The starting design is a 92-residue minibinder that lays its first strand along an exposed strand of its target, a DUF3846 domain-containing protein from Amycolatopsis. All structures and outcomes here are computed, not measured.

Target: MTDLQALVVTPDGEIEEKYLPASTMDFLDALHATINCDTAEAVRLGPDGRRATMWVDVDARLPMANDYATALVFAFNGDVHQRYYGTAVFLGAPDRAGDDTSLPDEAAIFLRHVMFRIKRGNLSVRNFREGDF

Starting design: MKEKLLFEFSAPNGSTLRIYRKRPSEDDSDSSISEEHKFVIGSNVIAILRFFKDGSVSAEKIDPEFRSDDDDEIDEDDLELALFLIEVLANR

Binder residues Leu6, Glu8 and Ser10 form backbone hydrogen bonds with target Phe128, Arg126 and Ser124. The binder's sheet covers target Phe74 and reaches the loop bearing Asp79, while its helix rests against the target helix running from Phe110 to Gly121. Each variant is compared with the parent, the best design so far.

The first variant combines F7L, R67N and E80D. Binder Phe7 nestles among target Thr70, Ala71, Phe74, Val80 and Asn127, Arg67 has no lasting contact, and Glu80 forms salt bridges with target Arg117 and Arg120. The variant scores below the parent. Asp80 keeps the bridges, but Leu7 reaches only Ala71 and Phe74, making lost packing a plausible cause.

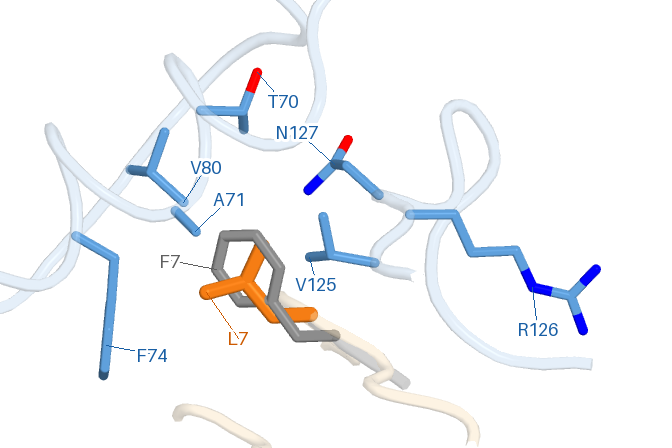
F7L near target Thr70, Ala71 and Phe74, with the old side chain gray, the new one orange and target residues blue. Only one of the repeated predictions is pictured each time, with dashes for its possible hydrogen bonds; the text goes by what most predictions agree on, which may be fewer bonds.

F9V and E80K alter binder Phe9, which lies against target Ile118 and Val125, and the arginine-paired Glu80. The result is expected to be a weaker binder. It docks differently, with Val9 on target Gln82 and Arg83. Reduced hydrophobic bulk or a positive charge facing the arginines could each disfavor the original pose.

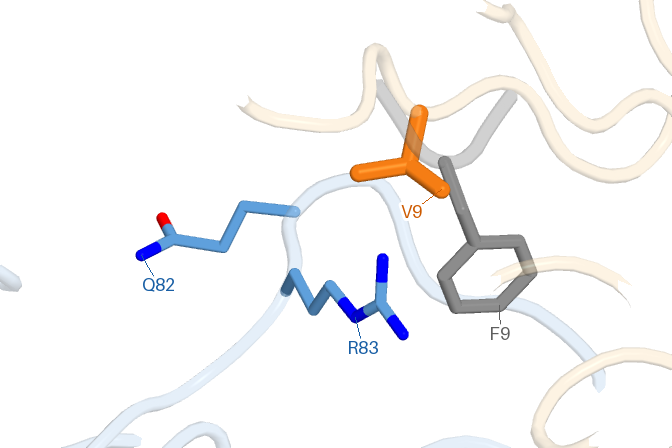
F9V near target Gln82 and Arg83, with the old binder laid onto the new pose.

K4E, P12K and H37R replace binder residues that touch target Glu130, Asn122 and Phe74, respectively. This variant scores far below the parent. No reliable pose emerges, so there are no contacts to show which mutation is responsible.

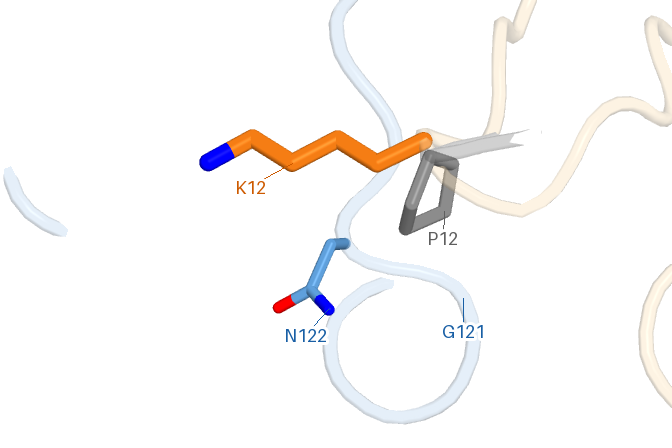
P12K beside target Gly121 and Asn122.

L81A trims a leucine on the binder's helix that meets target Arg117, Ile118 and Leu123. A much weaker binder is expected, and the model finds no convincing placement. Alanine is probably too small to fill the hydrophobic space between the helices.

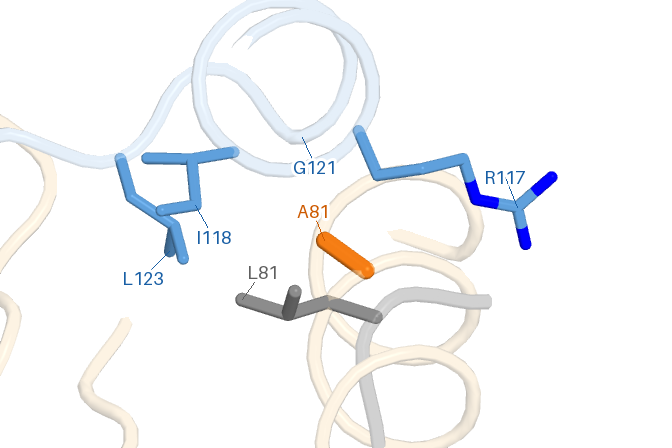
L81A among target Arg117, Ile118 and Leu123.

K4E and H37R now appear as a pair, changing the binder residues against target Glu130 and Phe74. The variant falls far below the parent, with no dependable pose. The earlier collapse therefore does not require P12K, although the two mutations here cannot be separated.

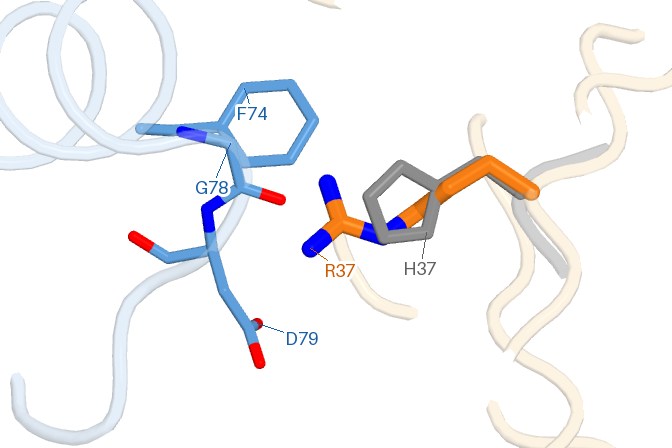
H37R near target Phe74, Gly78 and Asp79, with the variant laid onto the parent's pose.

P12K, E80L and L81M change the binder's proline beside target Asn122, its glutamate at Arg117 and Arg120, and its leucine against Ile118. Together they are expected to make a much weaker binder. The pose is uncertain. Leucine cannot form the salt bridges and methionine may fit less snugly, but neither is tested alone.

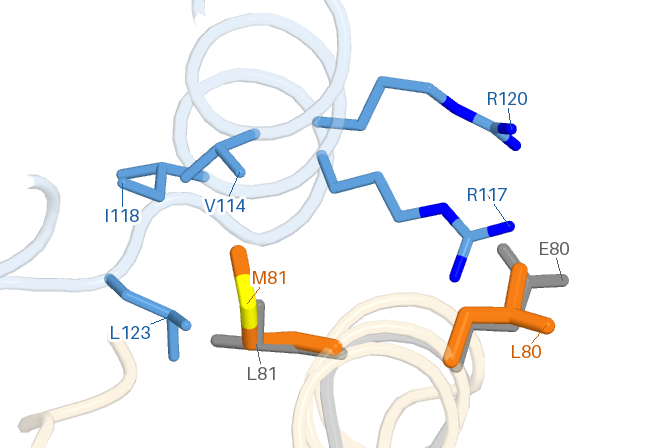
L81M and E80L facing target Arg117, Ile118 and Arg120.

D71G removes a binder loop side chain with no persistent target contact. The variant scores level with the parent and is not kept. Gly71 also stays clear of the target, suggesting that this position contributes little.

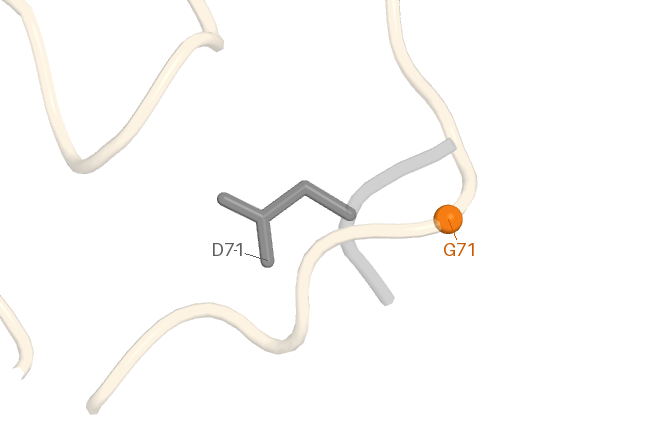
D71G, with no target residue close enough to draw.

F7L alone replaces the binder's aromatic ring in the pocket around target Ala71 and Phe74. It is expected to be a weaker binder. Leu7 retains those residues and Asn127 but loses target Thr70 and Val80. The pocket seems to need phenylalanine's breadth, which may also account for the first variant.

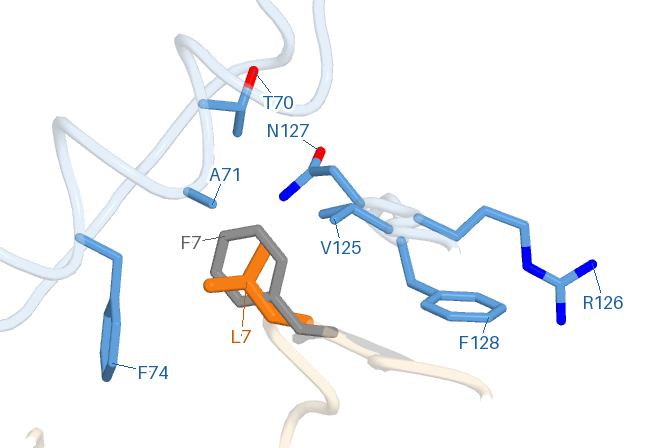
F7L among target Thr70, Ala71, Phe74 and Asn127.

E8D shortens binder Glu8, whose backbone pairs with target Arg126 and whose side chain lies on Phe128. The variant scores far below the parent and has no well-defined pose. Charge is unchanged, so the likely causes are aspartate's shorter reach and its poor suitability for strands.

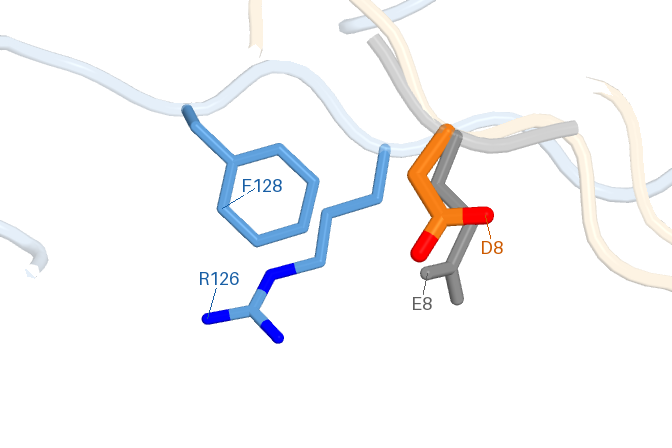
E8D near target Arg126 and Phe128, with the variant laid onto the parent's pose.

E35K, H37R and E80D come next. Binder Glu35 sits near the like-charged target Asp79, His37 touches target Phe74, and Glu80 pairs with Arg117 and Arg120. The variant scores above the parent and replaces it. Lys35 and Arg37 both form salt bridges with Asp79, taking over from binder Arg21 and Arg23. Arg37 also hydrogen-bonds to the backbone of target Gly78, and Asp80 keeps its bridges. Turning repulsion into attraction probably helps, though no mutation is isolated. Evidently H37R is acceptable in this setting.

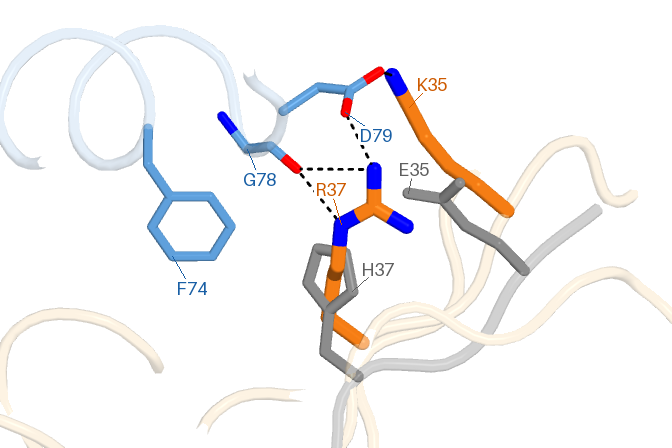
H37R and E35K near target Phe74, Gly78 and Asp79.

V88S puts a small polar residue where the binder's helix meets target Phe110. It is expected to be a stronger binder and becomes the parent. Ser88 still touches Phe110, and binder Arg23 gains a distant salt bridge with target Glu130. The local contacts do not explain the improvement.

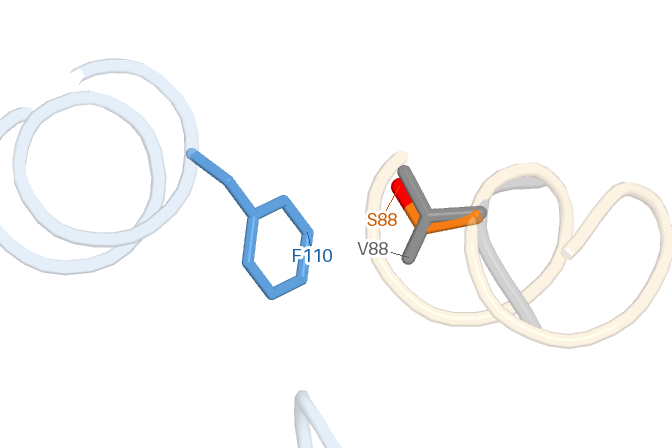
V88S beside target Phe110.

P12K and F51I replace binder Pro12, against target Asn122, and Phe51, against target Gly78. This pair scores below the parent. Lys12 loses contact, Ile51 only grazes Gly78, and the pose shifts so that binder Leu6 pairs with target Arg126 instead of Phe128. The slipped strand register may be the cost, and either mutation could cause it.

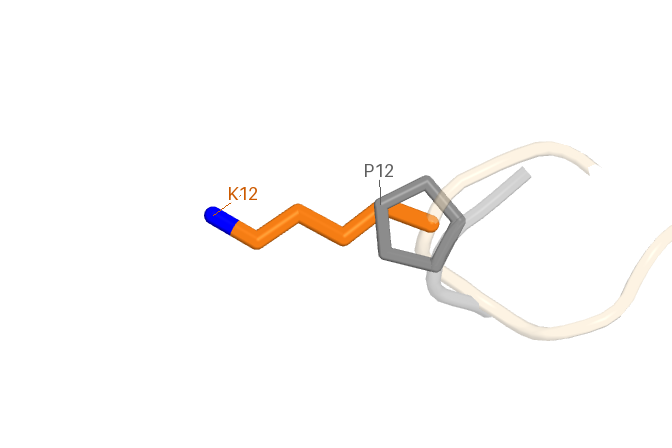
P12K, with the old binder laid onto the new pose and no target residue close enough to draw.

R37M and D78L replace binder Arg37, which engages target Phe74, Gly78 and Asp79, and binder Asp78, which brushes target Leu123. A stronger binder is expected, and both mutations are carried forward. Met37 lies against Phe74 and Asp79, binder Arg21 regains its bridge to Asp79, and Leu78 settles onto Leu123. Extending the hydrophobic contact between the helices is a plausible benefit, though the credit cannot be divided.

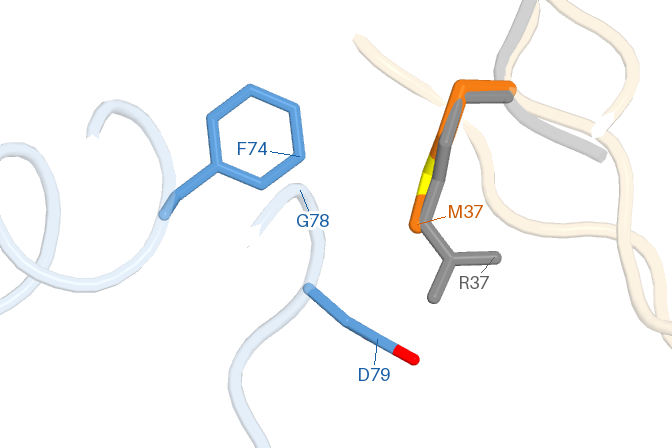
R37M near target Phe74, Gly78 and Asp79.

R23E, M37Y and E73V change binder Met37, on target Phe74 and Asp79, and two residues without stable target contacts. The variant scores about the same as the parent, which stays. Tyr37 keeps Phe74 and hydrogen-bonds to Asp79 and the Gly78 backbone, while binder Lys4 and Arg21 each lose a hydrogen bond. Gains and losses may cancel.

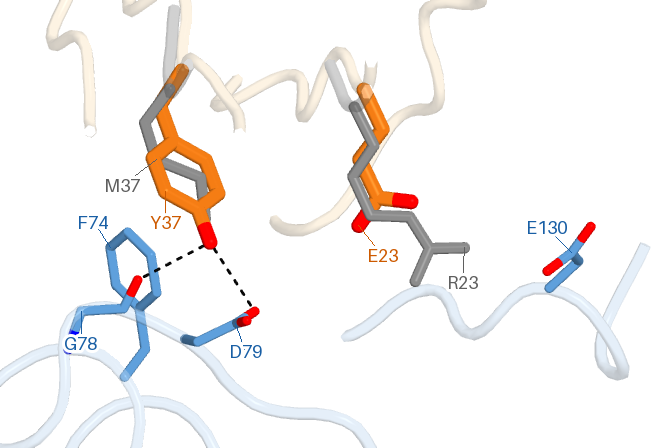
M37Y and R23E with target Phe74, Gly78, Asp79 and Glu130.

F7R brings a charge to the binder position enclosed by target Thr70, Ala71, Phe74, Val80 and Asn127. It is expected to be a much weaker binder. Arg7 keeps Ala71 and Phe74 and reaches the backbone of target Arg126, but the remaining packing goes. Like leucine, arginine seems unable to fill the pocket, and burying its charge probably adds a penalty.

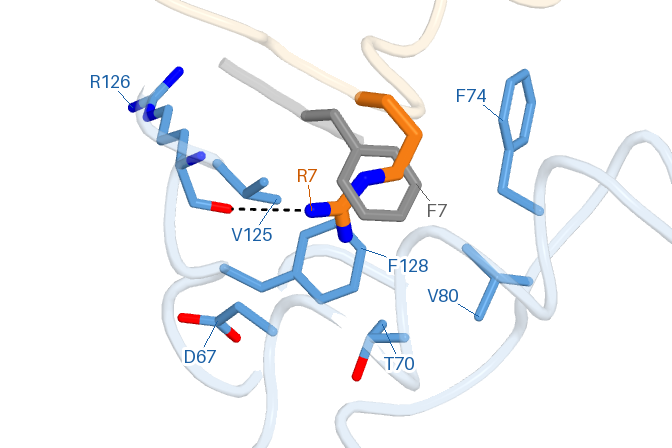
F7R among target Thr70, Phe74, Val80 and Arg126.

K4Y and R92L act near the binder's ends, where Lys4 hydrogen-bonds to the backbone of target Phe128 and Arg129, and Arg92 touches target Pro47. Predicted binding is essentially unchanged, and the parent is retained. Tyr4 preserves those bonds and Leu92 still meets Pro47, so these peripheral sites appear tolerant.

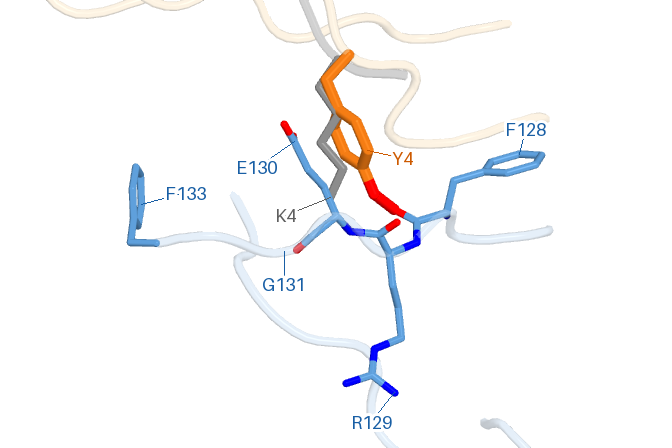
K4Y beside target Phe128, Arg129 and Glu130.

P12V replaces the binder proline next to target Asn122. The variant scores on a par with the parent and is set aside. Val12 keeps the contact, so a compact nonpolar side chain apparently suffices.

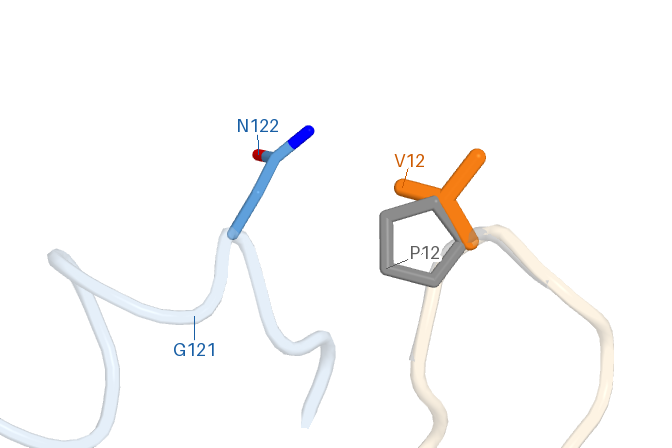
P12V beside target Gly121 and Asn122.

K4D and D80E alter binder Lys4, which lies along target Phe128 to Glu130, and Asp80, bridged to target Arg117 and Arg120. The variant scores neither above nor below the parent. Asp4 sits near the like-charged Glu130, and Glu80 merely rests on Arg117. The contacts do not explain why this costs nothing, but they caution against blaming charge at position 4 alone for the earlier K4E results.

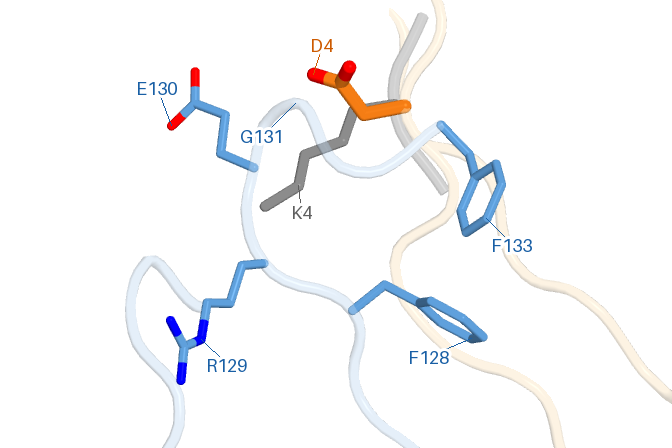
K4D beside target Phe128, Arg129 and Glu130.

The best design carries E35K, H37M, D78L, E80D and V88S. Its interface is modelled with confidence, and it is expected to be a much stronger binder than the start.

Final design: MKEKLLFEFSAPNGSTLRIYRKRPSEDDSDSSISKEMKFVIGSNVIAILRFFKDGSVSAEKIDPEFRSDDDDEIDEDLLDLALFLIESLANR

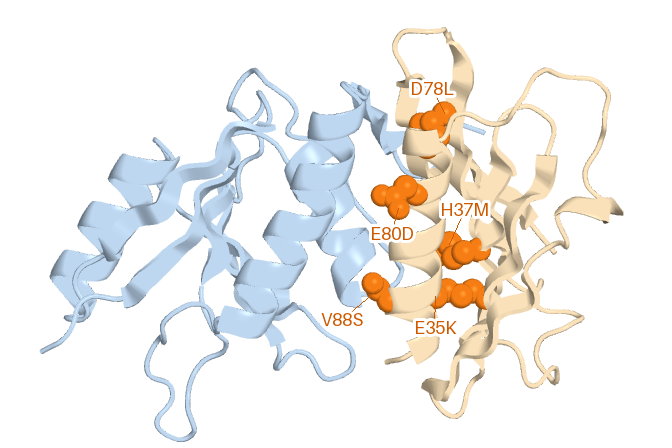
The final complex, target pale blue and binder pale orange, with side chains that differ from the start as orange spheres.

The predictions favor a binder that pairs its strand with target Ser124 to Phe128 and anchors it with hydrophobic side chains. The clearest preferences are phenylalanine at binder position 7, glutamate over aspartate at 8, and leucine over alanine at 81. Binder Phe9 against target Ile118, Leu78 against Leu123 and Phe84 against Phe110 and Val114 extend this packing, though none is tested alone.

Around that core, the predictions favor complementary charge: lysine at binder position 35 for target Asp79, and an acid at 80 for target Arg117 and Arg120. Binder position 37 accepts methionine or tyrosine over target Phe74, and serine is preferred to valine at 88. Positions 4, 12, 71 and 92 allow some latitude. The changes to avoid are those that shrink the hydrophobic anchors, put charge into the Phe7 pocket or disturb the strand pairing.